Nanobody design against an HPt domain-containing protein from Duganella

The surface covered by the binder lay across helices of the target, an HPt domain-containing protein from Duganella. It combined a nonpolar stretch, rich in leucine, with a more polar region bearing arginine, histidine and serine. All structures and binding outcomes described here came from computation, and none was measured.

Target sequence: MSTAIYQAIDPAVLMRLAGDRSTFRVLAQTFMEHAPELFRQLVSALQRGDYAAIGRLSHSLKGMTTLVGADRLTAQLQALEVAARSQQPAETPELGRLFMQVLTEVTASVEDDSIAA

Starting nanobody sequence: QVQLVESGGGLVQAGDSLRLSCAASGRTFSNYADGWFRQALGKEREFVAVISSSGGDTYYTDSVKGRFTISRDNAKNTVYLQMNSLKPEDTAVYYCARGDYDFGLFMKFEELYNYWGQGTQVTVSS

Co-folded model of the target and the binder:
Amino acid sequence: MSTAIYQAIDPAVLMRLAGDRSTFRVLAQTFMEHAPELFRQLVSALQRGDYAAIGRLSHSLKGMTTLVGADRLTAQLQALEVAARSQQPAETPELGRLFMQVLTEVTASVEDDSIAA
Amino acid sequence: QVQLVESGGGLVQAGDSLRLSCAASGRTFSNYADGWFRQALGKEREFVAVISSSGGDTYYTDSVKGRFTISRDNAKNTVYLQMNSLKPEDTAVYYCARGDYDFGLFMKFEELYNYWGQGTQVTVSS
């Protein structure tokens, strides 16, 4: 199948962790179910300057993005978490665009039978 | 912040039972999860069990299924791991952990946990 479909995630990462297609689908669907709400909460916390919430939300979302191989988004979430621990802002100018790209690619991966561990 | 303190570890014989406790204190969220992980000498830390904040959903690693039971008492903000039919391979430091958000099956991965206890040693001799 086309390798160009995945530019923001690496679905092989999740597949190796899942061990089989059935588990992969459950985990990918869990991401789709929960990550958008968590991201919305993170954006709200950023707008309020709530560093405690930024730290917790960045950490939780980073855990999920790591497991789907979303290296660029994971790096931005790591920067937010680190800055929040020091009660400082961080610049993440592509955060929203990158999150939506990751979400789109995870969604596509649910139906992609070509993904192998 | 959340603080977790494990207790109940010790030295036992194969076939014995132990009950671990994890007392949590500090601020909580409405949709969190608590888990147990363990680390044997020279090995990576591994998932054992997780329970939802309501207590309604539980997941176990295959090697403990049927022998270990995770439970909670929300009035005491305490999570338990009942370990029955203990084997020498269950020897490890056991850690409780809390994730601020319950991601279902993802909670078998330690990356999703925000707070960790100090660990309690369980040693099972043959």

Residues were numbered sequentially along each chain, without an antibody numbering scheme. The 126-residue nanobody met the target mainly through its third complementarity-determining loop, CDR3, with F29 contributing from CDR1. Each mutant was made from the best design so far, called the incumbent, and compared with it. All replacements were in the binder.

1. The first mutant carried L105→Y in CDR3, where the leucine had packed against target L27. The predicted affinity was compromised, and the starting design remained the incumbent. The mutant could not be placed reliably on the target, so its contacts were unknown. A rigid ring with a polar hydroxyl may have been a poor substitute in a contact between two leucines.

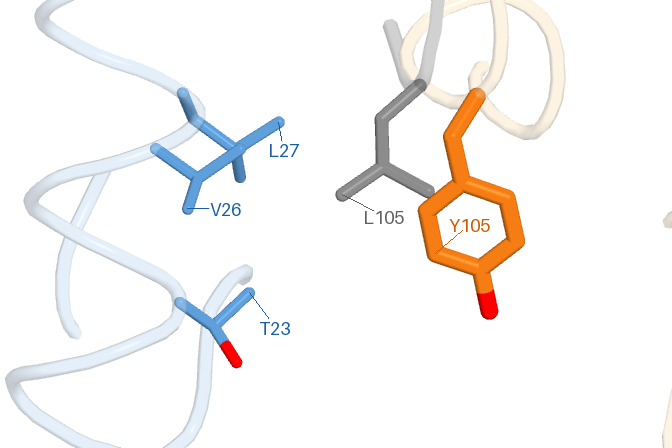
Binder L105→Y beside target T23, V26 and L27, with the old side chain gray, the new one orange and the target's residues blue. Dashes in these pictures mark polar contacts in a single prediction; the description keeps to bonds found in a majority of the models.

2. This mutant combined D100→N and Y113→F in CDR3. Binder D100 had packed against target R56 and formed a salt bridge with it, while the backbone of binder Y113 had hydrogen-bonded to target H59. With these replacements, the modelled association seemed to deteriorate, and neither was kept. No dependable binding geometry emerged. Asparagine lacks the charge needed for a salt bridge, a plausible cost, but its effect could not be separated from the loss of the tyrosine hydroxyl.

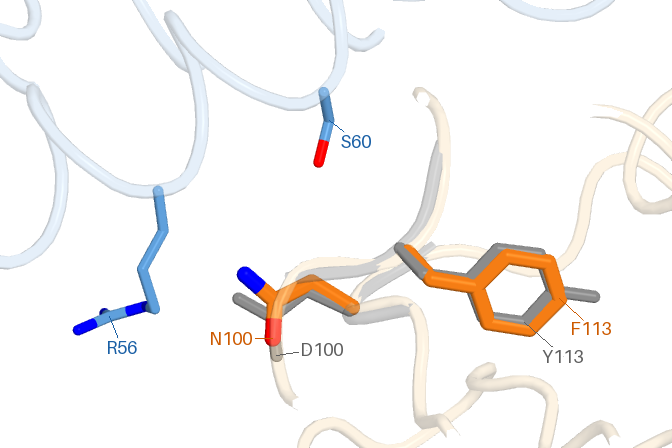
Binder D100→N and Y113→F, overlaid on the incumbent's pose, with target R56 and S60.

3. The replacement L105→R put a long, positively charged side chain where leucine had rested on target L27. By the prediction, it probably left the binder holding the target less tightly, so the incumbent stayed. The arginine's position was uncertain. A charged group gives up favorable interactions with water when it lies against hydrocarbon, which may have counted against it here.

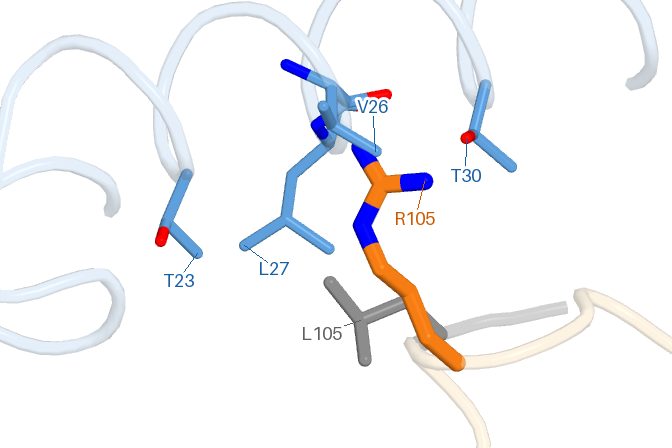
Binder L105→R, superimposed on the incumbent's pose, near target T23, V26, L27 and T30.

4. In Y113→W, a larger aromatic replaced the tyrosine whose backbone had bonded to target H59. The computed takeaway was that binding deteriorated, and tyrosine was retained. The mutant yielded no trustworthy arrangement with the target. The earlier contacts did not explain the loss, since tryptophan offers the same backbone groups.

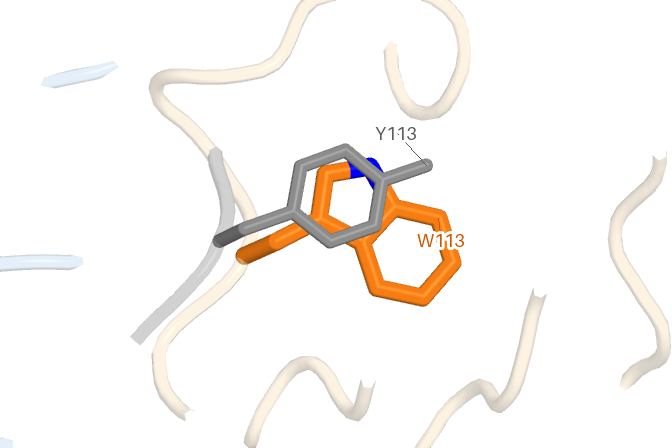
Binder Y113→W, with no target residue near enough to be drawn.

5. With L105→F, the side chain that had touched target L27 stayed nonpolar but became aromatic. In the model, this appeared to leave the nanobody worse at binding the target, and leucine was kept. New contacts could not be assigned. Since phenylalanine has neither a hydroxyl nor a charge, polarity alone could not account for the results at this position; size or shape probably mattered too.

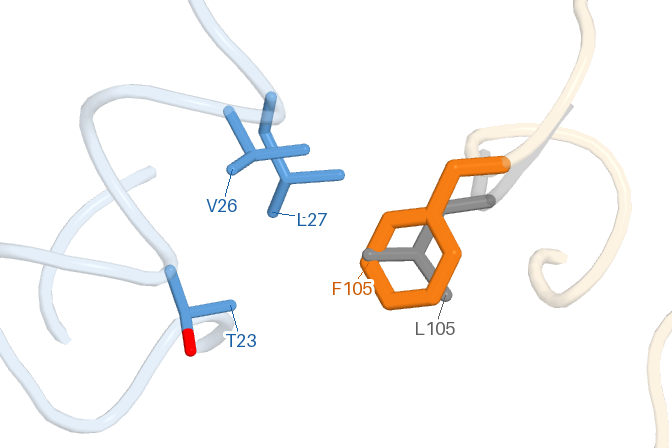
Binder L105→F alongside target T23, V26 and L27.

6. This mutant paired F29→Y in CDR1 with F103→L in CDR3. Binder F29 had lain against target R56, and binder F103 against target H34, L38, S60 and M64. Predicted affinity was greatly improved, and the double mutant became the incumbent. Binder Y29 kept the packing on target R56 and added a hydrogen bond to it, while binder L103 retained target H34, L38 and M64 but no longer reached S60. Target H59 also changed partners, gaining a hydrogen bond from the backbone of binder E111 and losing its packing with binder N114. The added hydroxyl, a better fit by the smaller leucine, or both could have been responsible.

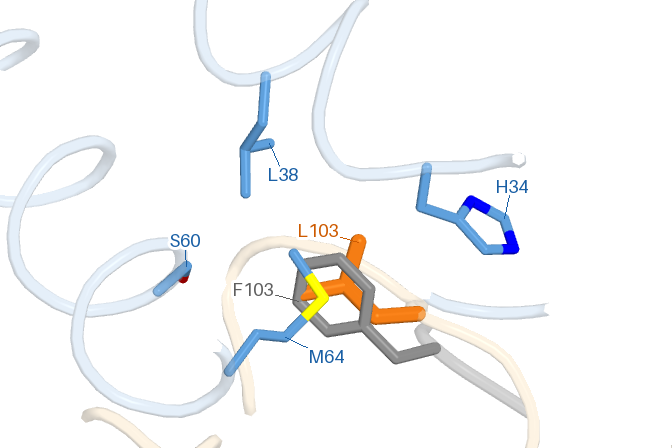
Binder F103→L among target H34, L38, S60 and M64.

7. The replacement F106→A removed a CDR3 ring that had sat among target L27, T30, F31, M64 and L67. With it, the computed association seemed to deteriorate sharply, and the incumbent was unchanged. No reliable complex was obtained. A methyl group presumably could not fill the largely nonpolar space between the target helices that phenylalanine had occupied.

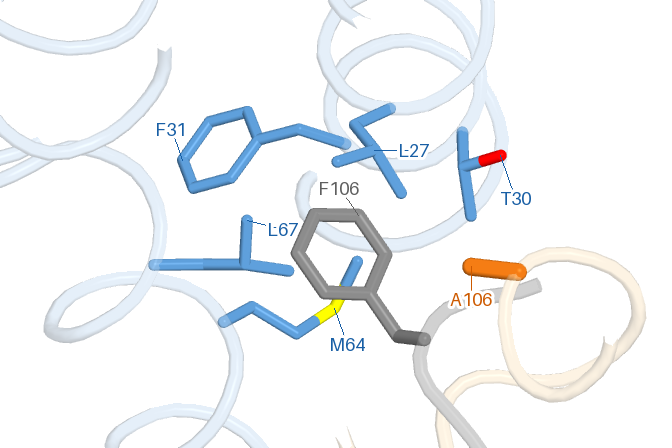
Binder F106→A with target L27, T30, F31, M64 and L67.

8. In Y115→D, an acidic residue replaced a CDR3 tyrosine that had only grazed target R56. According to the model, this probably left the binder gripping the target more tightly, and it was carried forward. Binder D115 formed a salt bridge with target R56, although binder Y101 stopped packing against that arginine. Turning a marginal contact into a pairing of opposite charges was the likely benefit.

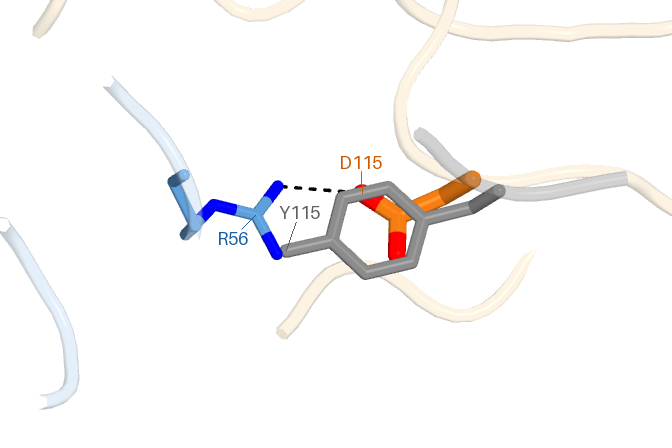
Binder Y115→D next to target R56.

9. Here D100→N was combined with L105→W. In the incumbent, the aspartate had formed a salt bridge with target R56, and the leucine had contacted target V26 and L27. The takeaway from the prediction was that binding deteriorated badly, and both replacements were dropped. The bound arrangement was too uncertain to interpret. Lost charge and added bulk were both plausible causes, but neither replacement had been tested alone.

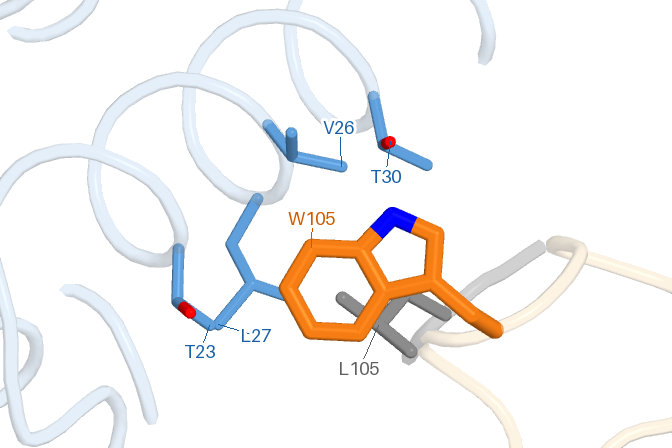
Binder L105→W, laid over the incumbent's pose, with target T23, V26, L27 and T30.

10. This mutant changed adjacent CDR3 residues through L103→K and G104→L. The leucine had packed against target H34, L38 and M64, and the glycine had just brushed target T30. In the model, the pair appeared to leave the nanobody far worse at binding, so the incumbent stood. No credible placement was found. Lysine may have brought charge into a mostly nonpolar contact, or the new leucine may have crowded a loop that depended on glycine's small size and backbone freedom.

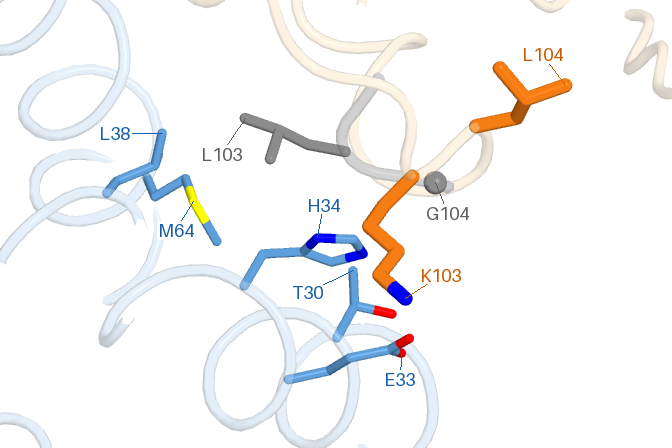
Binder L103→K and G104→L, overlaid on the incumbent's pose, with target T30, E33, H34, L38 and M64.

11. The replacement F109→R exchanged a CDR3 ring that had leaned on target L17, L27 and L67 for a charged side chain. Predicted affinity was severely compromised, and phenylalanine stayed. The mutant's contacts could not be established. A cluster of leucine side chains offers no partner for a guanidinium group, so nonpolar packing was probably lost without compensation.

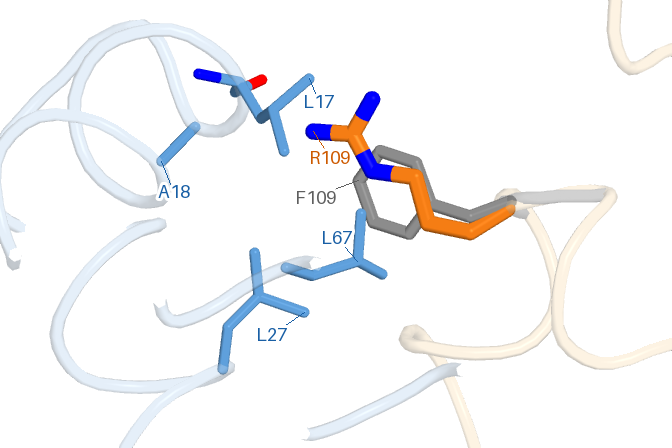
Binder F109→R, superimposed on the incumbent's pose, near target L17, A18, L27 and L67.

12. With F106→V, a short, branched side chain replaced the ring lodged among target L27, T30, F31, M64 and L67. The modelled association seemed to deteriorate greatly, and the mutant was set aside. It had no well-defined position on the target. Like alanine, valine suggested that being nonpolar was insufficient here without the reach or flat shape of phenylalanine.

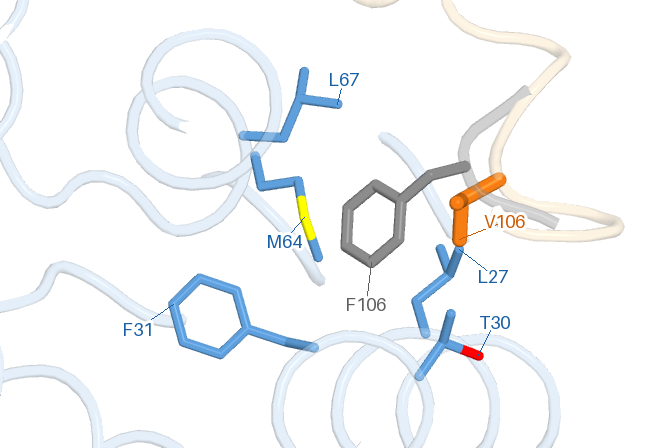
Binder F106→V, laid over the incumbent's pose, among target L27, T30, F31, M64 and L67.

13. The replacement N114→Q added one methylene to a CDR3 side chain that had made only glancing contact with target R56, H59 and S60. It probably left the binder attached less tightly, as computed, and asparagine was retained. Yet binder Q114 packed against target R56 and H59 and hydrogen-bonded to target S60 and the backbone of R56. These contacts did not explain the outcome, a reminder that a busier interface need not be a more favorable one.

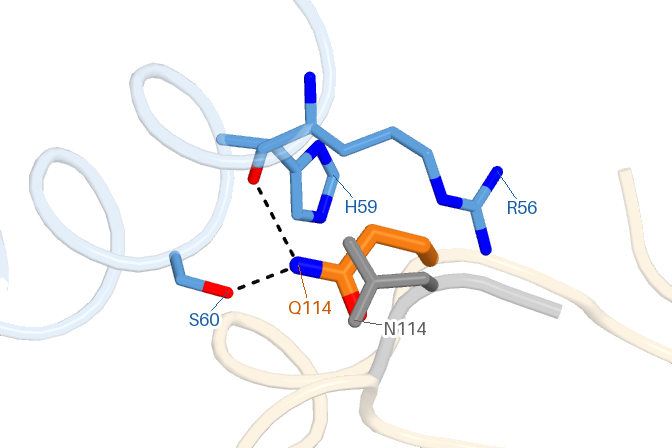
Binder N114→Q beside target R56, H59 and S60.

14. In F106→H, a smaller, more polar ring replaced the one surrounded by target L27, T30, F31, M64 and L67. The modelled takeaway was that binding deteriorated steeply, and the incumbent remained. The prediction did not settle on a bound geometry. Together with alanine and valine, histidine suggested that this site needed both bulk and nonpolar character.

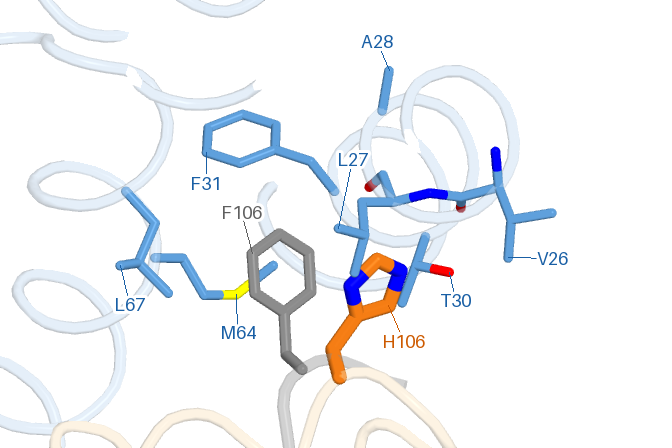
Binder F106→H, overlaid on the incumbent's pose, with target residues including L27, T30, F31, M64 and L67.

15. This mutant carried E111→I in CDR3, where the glutamate had contacted target H59 through a backbone hydrogen bond. In the model, the replacement appeared to leave the nanobody better at binding, and the mutant became the incumbent. Binder I111 packed against target G63, T66 and L67. Binder Y101 regained its packing on target R56, while the backbone of binder Y113 lost its bond to target H59. Glycine leaves an open spot on a helix surface, and covering that spot and its neighbors with a nonpolar side chain probably outweighed the lost hydrogen bonding.

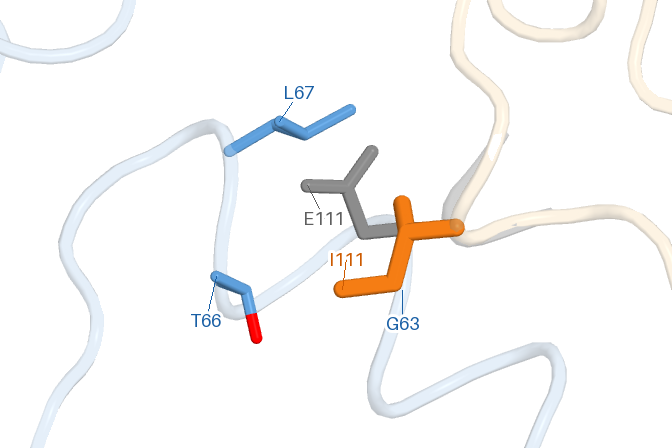
Binder E111→I with target G63, T66 and L67.

16. The replacement L105→Y was made again, now in an incumbent whose leucine touched both target V26 and L27. Predicted affinity was heavily compromised, and leucine was retained. The tyrosine's contacts again could not be determined. The intervening changes had apparently not made this position receptive to a larger side chain.

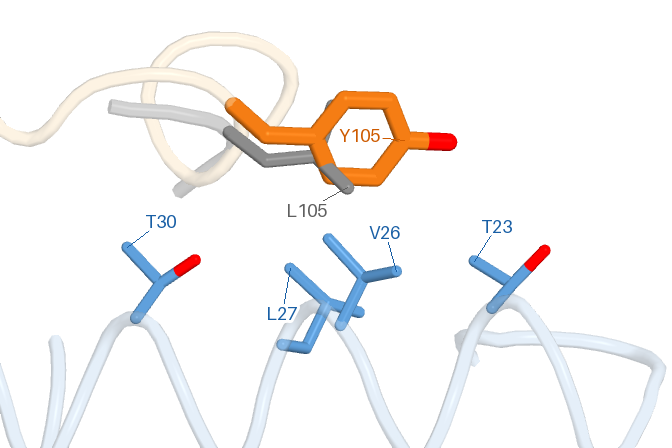
Binder L105→Y, superimposed on the incumbent's pose, near target T23, V26, L27 and T30.

The best design overall was mutant 15, which carried F29→Y, F103→L, E111→I and Y115→D. It was predicted to bind far better than the starting nanobody, and its interface was modelled with confidence.

Final nanobody sequence: QVQLVESGGGLVQAGDSLRLSCAASGRTYSNYADGWFRQALGKEREFVAVISSSGGDTYYTDSVKGRFTISRDNAKNTVYLQMNSLKPEDTAVYYCARGDYDLGLFMKFEILYNDWGQGTQVTVSS

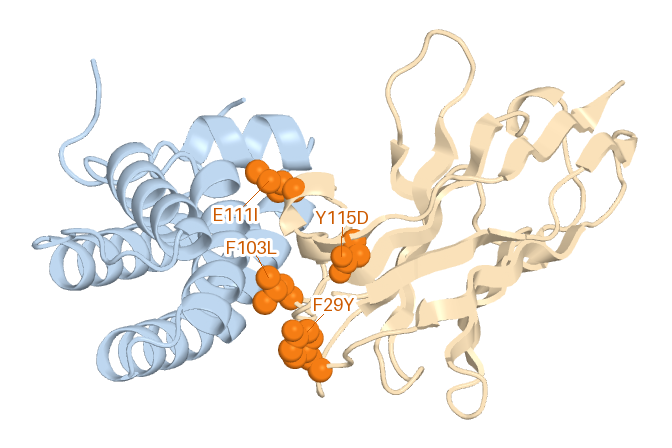
The whole final complex, with the target pale blue, the binder pale orange and the side chains that differ from the start as orange spheres.

Taken together, the predictions favored a CDR3 that covered the target's helices with well-fitted nonpolar side chains. Phenylalanine was preferred at binder 106, among target L27, T30, F31, M64 and L67, and at binder 109, against target L17, L27 and L67. Leucine suited binder 105, beside target V26 and L27, and isoleucine suited binder 111, over target G63, T66 and L67. Binder Y101, L103 and L112 extended the packing toward target H34, L38, L57 and S60.

Near target R56, the predictions favored aspartate at binder 115, although its salt bridge was not among the main contacts of the final model. Tyrosine at binder 29, which packed on that arginine, was favored jointly with leucine at binder 103. The binder changes to avoid, on this computed evidence, were smaller or more polar residues at 106, arginine at 109, aromatics or arginine at 105, tryptophan at 113 and glutamine at 114. Neutralizing binder D100, or introducing K103, L104 or F113, also called for caution, though each was tested only alongside another replacement.